# Reshaping a helical minibinder against a PRC-barrel domain

The surface this binder covers runs from a short helix, past an exposed aspartate, onto a largely hydrophobic patch of strands and loops around the end of the target chain. The target is a PRC-barrel domain-containing protein from Gloeobacterales.

Target sequence: MLPAIDPLSFPDAAFVGDVLVVDVRGRHLGDVEGVQIKPARGVRAMLGDPLGRRNKPVESGPDRLTLTVAIDFDAYPGDRRLWVQSPAGDSNQLLLTVML

The 83-residue starting binder: GLSRAQRLRVKARIKALLRRTVRSGLPLHEEIVAVRYEIESRAGVLSGRRRRALERRLGRLLRRRDANRARYFRQRAAIERAA

Predicted structure:
Amino acid sequence: MLPAIDPLSFPDAAFVGDVLVVDVRGRHLGDVEGVQIKPARGVRAMLGDPLGRRNKPVESGPDRLTLTVAIDFDAYPGDRRLWVQSPAGDSNQLLLTVML
Amino acid sequence: GLSRAQRLRVKARIKALLRRTVRSGLPLHEEIVAVRYEIESRAGVLSGRRRRALERRLGRLLRRRDANRARYFRQRAAIERAA
Repeated sequence: MLPAIDPLSFPDAAFVGDVLVVDVRGRHLGDVEGVQIKPARGVRAMLGDPLGRRNKPVESGPDRLTLTVAIDFDAYPGDRRLWVQSPAGDSNQLLLTVML
Repeated sequence: GLSRAQRLRVKARIKALLRRTVRSGLPLHEEIVAVRYEIESRAGVLSGRRRRALERRLGRLLRRRDANRARYFRQRAAIERAA
């Protein structure tokens, strides 16, 4: 079953220099094994909270997933597409606008 | 609260605001990045006077960025209230 993320559970924007820890909601998220963000220059997307910015446990399940997005200070402003990957394939793409 | 259809409409209006804000702010971002690059990449050759002048300029540019961010947050809040 392809993973799917509710776009309303994902933020519209982040500023240069931000690190966001986001809980997204959706379907078939329990076996997600990767996350991508394109264009990748100046940004990183990661599963969970590997940078340790949250003071609560990371949760994941079939309808919930924690993601981290880190944006460099000098990232070029503009739209990025983010999606997750499972053995079944890729999710829908989410739009994130990098703001200055 | 709002229905899902209403939330999607708000999201679309916010997307338009984001696009305008990025477009209008690009020259400032480019100035900030250029000034930071000059300070960092030329640290060994800048006189103390030139370094301080660049740091003062960076300070002014960052204050303008803070003002633009504050304006963005006000405009975003207005869209959300109107929904």

Every structure and binding effect described here is computed, with none measured. The binder's first helix supplies most of the interface, while its second lies over target Phe15 and Leu100. Each mutant is built on the template, the best design so far, and its replacements carry forward only if predicted binding improves.

## Arg69Leu

Binder Arg69, in the second helix, rests on target Phe15 and hydrogen-bonds to the backbone of target Leu100. Given leucine here, the binder is predicted to bind far worse. Leucine still reaches Phe15 but cannot make the hydrogen bond, probably the main loss. Binder Tyr72 also leaves Phe15.

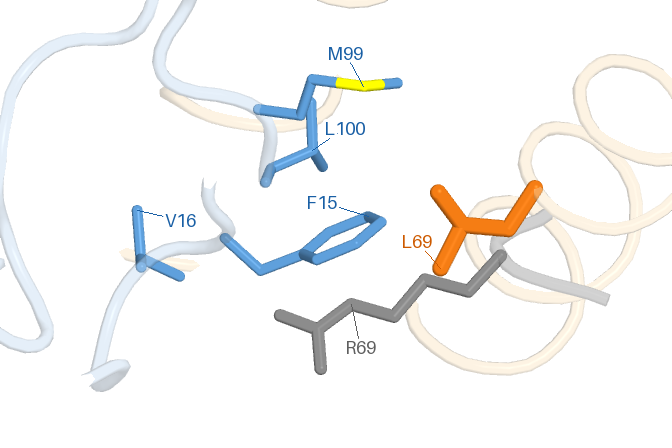
Arg69Leu, with the old side chain gray, the new one orange, and target Phe15, Val16, Met99 and Leu100 blue. Here and below, any dashes link polar atoms that lie close in one sampled model; the discussion ignores those that don't recur across predictions.

## Tyr72Met

One turn along, binder Tyr72 spans target Phe15 and Met99. After replacement by methionine, predicted affinity is lower. Only the Phe15 contact survives, suggesting that the broad ring is better at covering both.

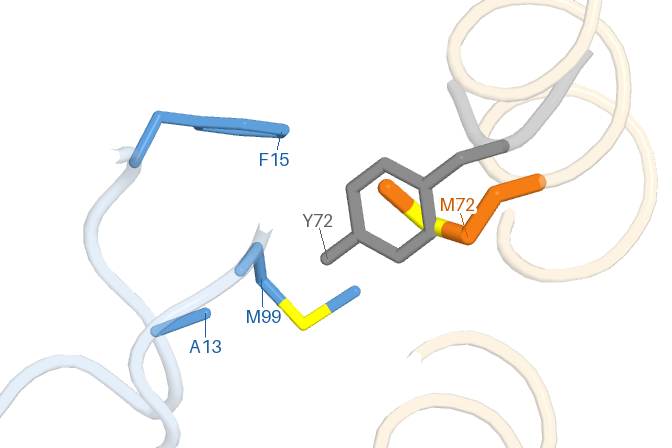
Tyr72Met beside target Ala13, Phe15 and Met99.

## Leu18Arg and Val22Pro

In the first helix, binder Leu18 sits against target Asp12, Ala13, Thr97 and Met99, and binder Val22 against target Pro77 and Met99. Relative to the template, arginine and proline here diminish predicted binding. Arg18 keeps its neighbours and adds a salt bridge to Asp12, but Pro22 makes no lasting contact. Proline may distort the helix, though the replacements cannot be judged separately.

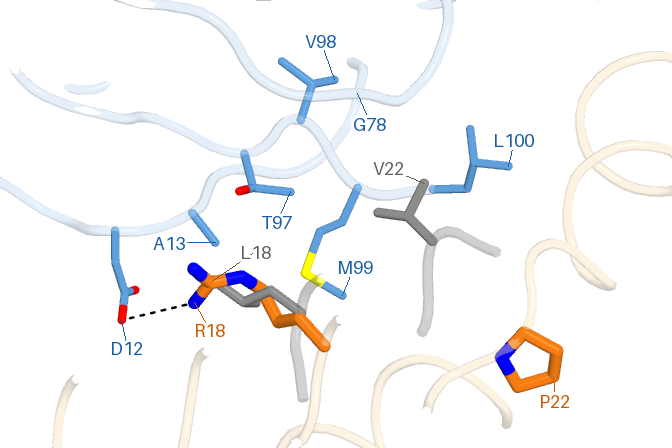
Leu18Arg and Val22Pro with target Asp12, Ala13, Thr97 and Met99.

## Leu8Tyr and Arg69Glu

Binder Leu8 touches the target's own Leu8, while binder Arg69 holds target Phe15 and Leu100. The predicted effect of tyrosine and glutamate is to weaken binding greatly. No reliable bound arrangement emerges. Given Arg69Leu, I suspect the lost arginine, but tyrosine may contribute.

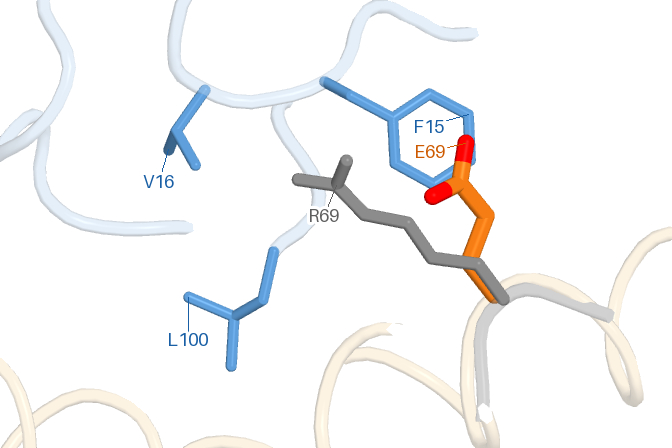
Arg69Glu near target Phe15, Val16 and Leu100.

## Arg7Leu

Binder Arg7 leans on target Leu8. With leucine instead, the binder is expected to bind about as well. The contact persists, so it probably needs only a hydrocarbon surface. The template keeps its arginine.

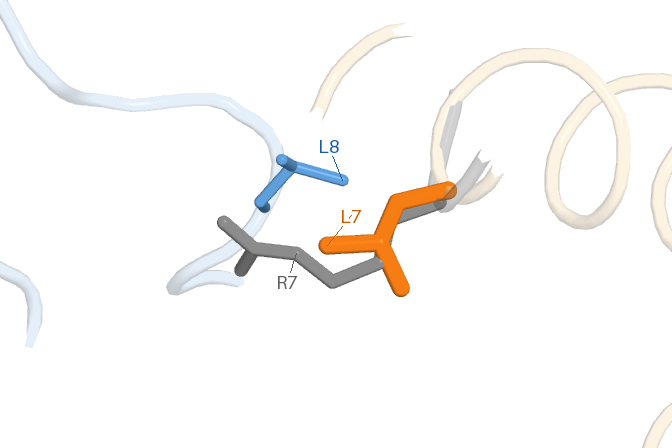
Arg7Leu against target Leu8.

## Arg76Lys

Binder Arg76 forms a salt bridge from the second helix to target Asp12. After the change to lysine, computed affinity is essentially the same. Lysine finds no stable partner, and binder Tyr72 leaves target Phe15, so neither contact seems essential.

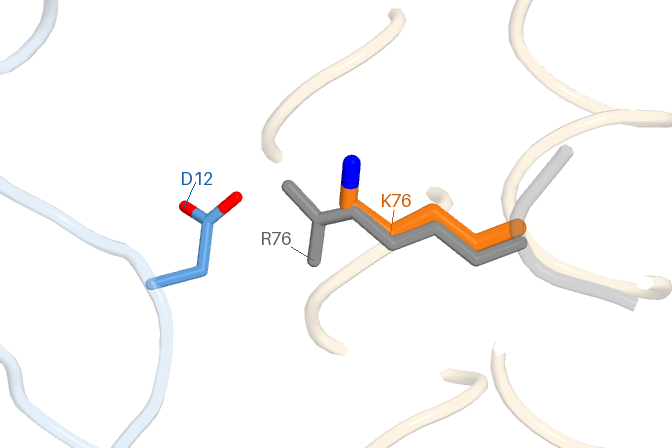
Arg76Lys near target Asp12.

## Leu8Trp

Binder Leu8 contacts only target Leu8. Judged against the template, tryptophan confers no appreciable change in predicted binding. Its ring also reaches target Pro7, so this edge apparently has room for bulk without rewarding it.

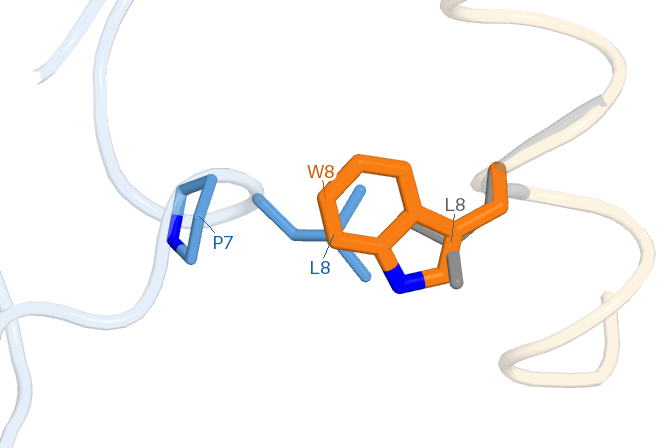
Leu8Trp beside target Pro7 and Leu8.

## Arg65Glu and Phe73Leu

In the second helix, binder Arg65 lies against target Leu100, and binder Phe73 against target Phe15. Introducing glutamate and leucine weakens modelled binding sharply. Glu65 still touches Leu100, but Leu73 falls away from Phe15. Either lost aromatic packing or a negative charge near the target chain's end could be responsible.

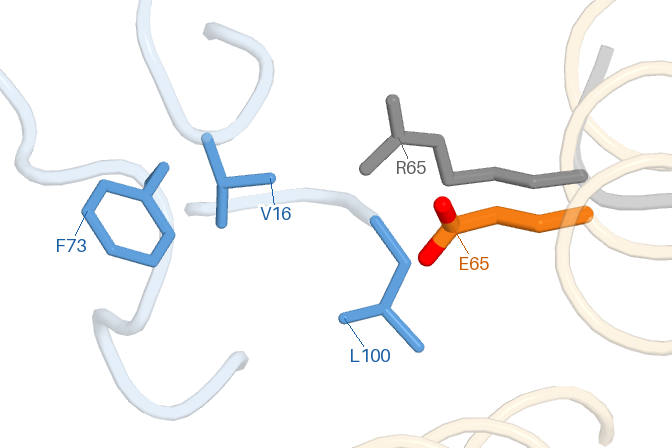
Arg65Glu with target Val16, Phe73 and Leu100.

## Thr21Ala

Binder Thr21 meets target Met99 from the first helix. If it becomes alanine, the binder is expected to bind worse. Alanine still touches Met99, so the contacts offer no clear explanation; perhaps it covers the methionine less fully.

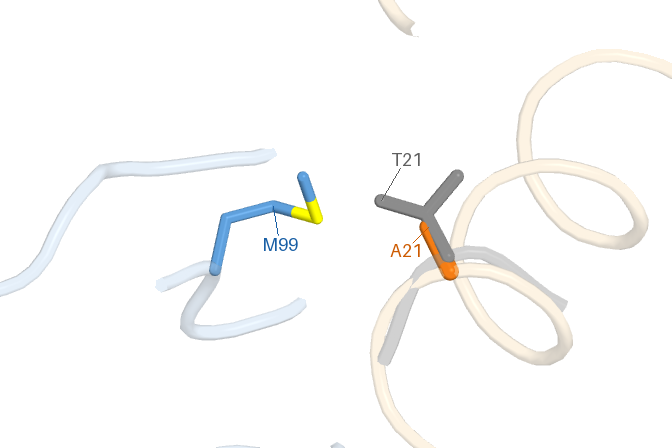
Thr21Ala against target Met99.

## Leu18Phe

Binder Leu18 nestles among target Asp12, Ala13, Thr97 and Met99. After replacement by phenylalanine, predicted affinity is far lower. The ring retains only Thr97 and Met99, the binder shifts, and its Arg4 and Arg7 lose their target contacts. The site seems too tight for a ring.

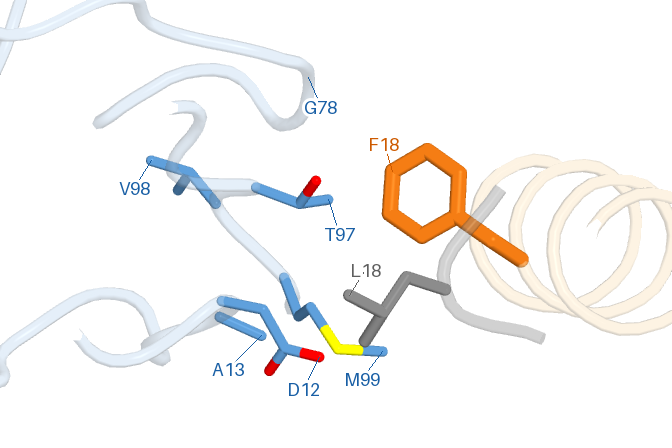
Leu18Phe among target Asp12, Ala13, Thr97 and Met99.

## Tyr72Asp

Binder Tyr72, covering target Phe15 and Met99, now becomes aspartate. Compared with the template, this greatly diminishes predicted binding. Asp72 only grazes Met99, while binder Phe73 and Arg76 lose target Phe15 and Asp12, respectively. A short, charged group presumably suits this greasy patch even less than methionine does.

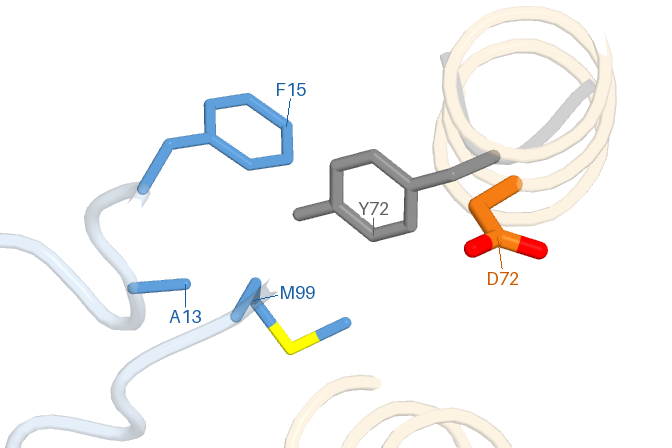
Tyr72Asp beside target Ala13, Phe15 and Met99.

## Arg7Glu and Arg69Tyr

Binder Arg7 touches target Leu8, and binder Arg69 engages target Phe15 and the Leu100 backbone. What glutamate and tyrosine do together is weaken predicted binding severely. The complex is too uncertain for contacts to be read. Earlier single replacements point toward position 69, without clearing Glu7.

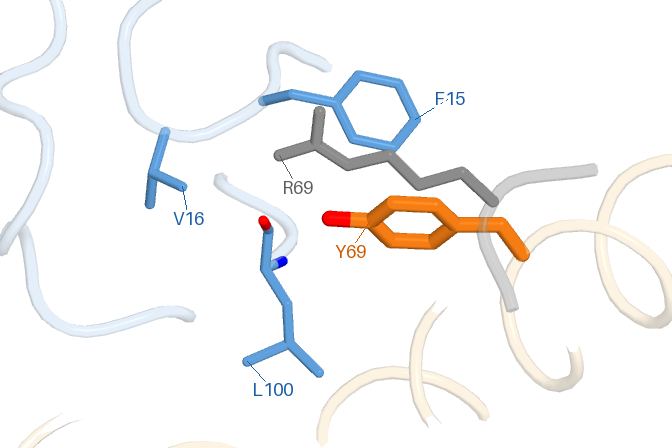
Arg69Tyr near target Phe15, Val16 and Leu100.

## Leu18Ile and Thr21Ile

Binder Leu18 and Thr21 both touch target Met99, with Leu18 also meeting target Asp12, Ala13 and Thr97. Given isoleucine at both, the binder is predicted to bind better. Both positions keep their partners, binder Leu28 now reaches target Leu100, and binder Lys11 gains a hydrogen bond to the target Phe10 backbone. That bond also appears in mutants predicted to be weaker, so snugger hydrophobic packing around Met99 is the likelier explanation. Neither replacement can be credited alone, and both enter the template.

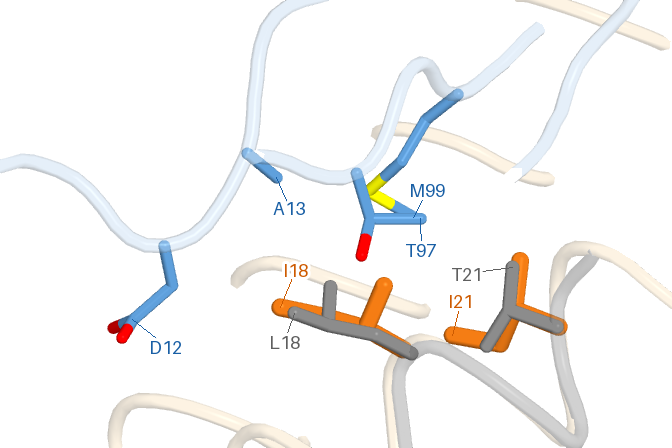
Leu18Ile and Thr21Ile with target Asp12, Ala13, Thr97 and Met99.

## Lys15Asn

Binder Lys15, in the first helix, lies against target Leu95. After replacement by asparagine, predicted affinity is higher. Asn15 trades that contact for a hydrogen bond to target Asp12, and binder Arg19 loses its salt bridge to target Asp79. A short polar group well placed for Asp12 apparently outweighs both losses. Asn15 joins the two isoleucines in the template.

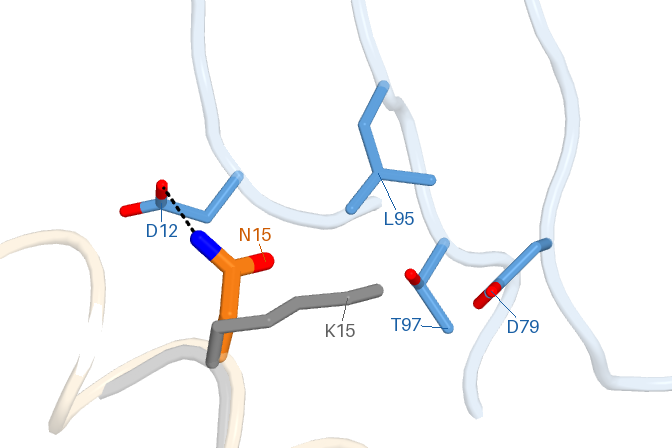
Lys15Asn with target Asp12, Asp79, Leu95 and Thr97.

## Arg7Lys

Binder Arg7 still rests on target Leu8. Against the updated template, lysine makes no real difference to predicted binding. Like leucine, it preserves the contact, consistent with a permissive position. It is not carried forward.

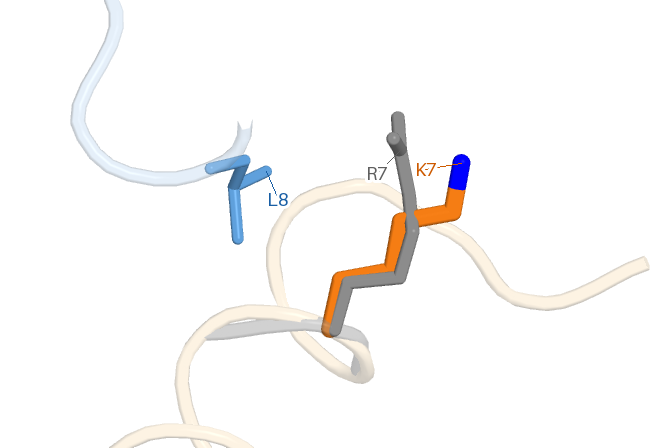
Arg7Lys against target Leu8.

## Lys11Tyr

Binder Lys11 hydrogen-bonds to the target backbone at Pro7 and Phe10, lies along target Pro7 and Leu8, and pairs with target Asp12. The computed effect of tyrosine is to weaken binding greatly. Tyr11 merely brushes Leu8, and binder Arg4 and Arg7 disengage. Lysine's charged tip can serve several oxygens at once, which a phenol probably cannot reproduce.

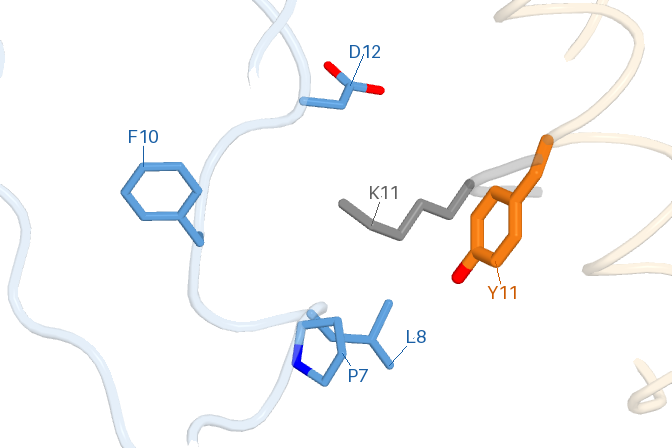
Lys11Tyr among target Pro7, Leu8, Phe10 and Asp12.

## Asn15Met

Binder Asn15 donates a hydrogen bond to target Asp12. With methionine there, the binder is expected to bind far worse. Met15 touches target Asp12 and Leu95 without that bond, and binder Lys11 loses its bonds to the target backbone. As with lysine at position 15, reaching Leu95 seems a poor substitute for bonding to Asp12.

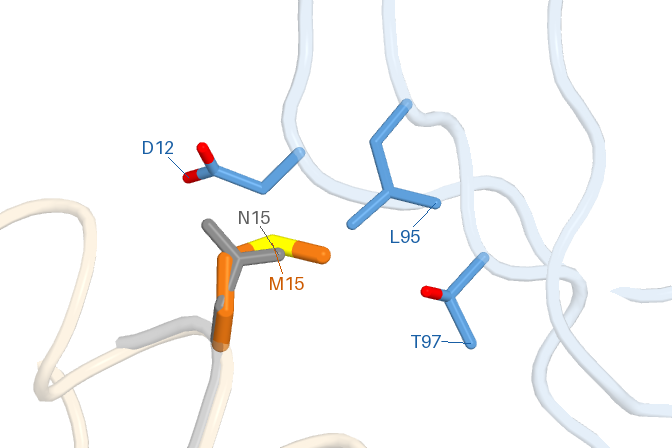
Asn15Met with target Asp12, Leu95 and Thr97.

## Lys15Asn, Leu18Ile and Thr21Ile together

The best design carries these three replacements. It is predicted to bind better than the starting binder, with a confidently modelled interface.

Final sequence: GLSRAQRLRVKARINALIRRIVRSGLPLHEEIVAVRYEIESRAGVLSGRRRRALERRLGRLLRRRDANRARYFRQRAAIERAA

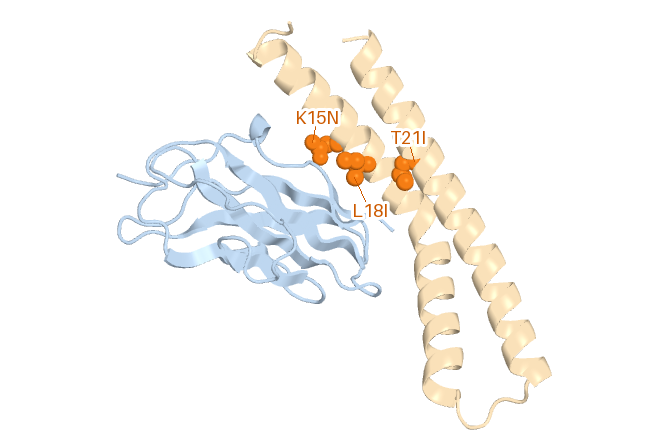
The whole final complex, with the target pale blue, the binder pale orange, and side chains that differ from the start as orange spheres.

Around target Asp12, the predictions favor precise polar contacts: binder Lys11 to pair with the carboxylate and nearby backbone, and Asn15 to add a hydrogen bond. Around target Met99, they favor branched aliphatic side chains, with isoleucines at binder positions 18 and 21 the best combination tried. Over target Phe15, they favor binder Arg69, which also bonds to the target Leu100 backbone, and aromatic Tyr72. Binder Arg65 and Phe73 are worth keeping, though they are tested only together.

Binder positions 7, 8 and 76 are predicted to tolerate the single replacements tried. The predictions argue against rings at 11 or 18, methionine at 15, alanine at 21, arginine at 18 combined with proline at 22, and giving up either Arg69 or the ring at 72.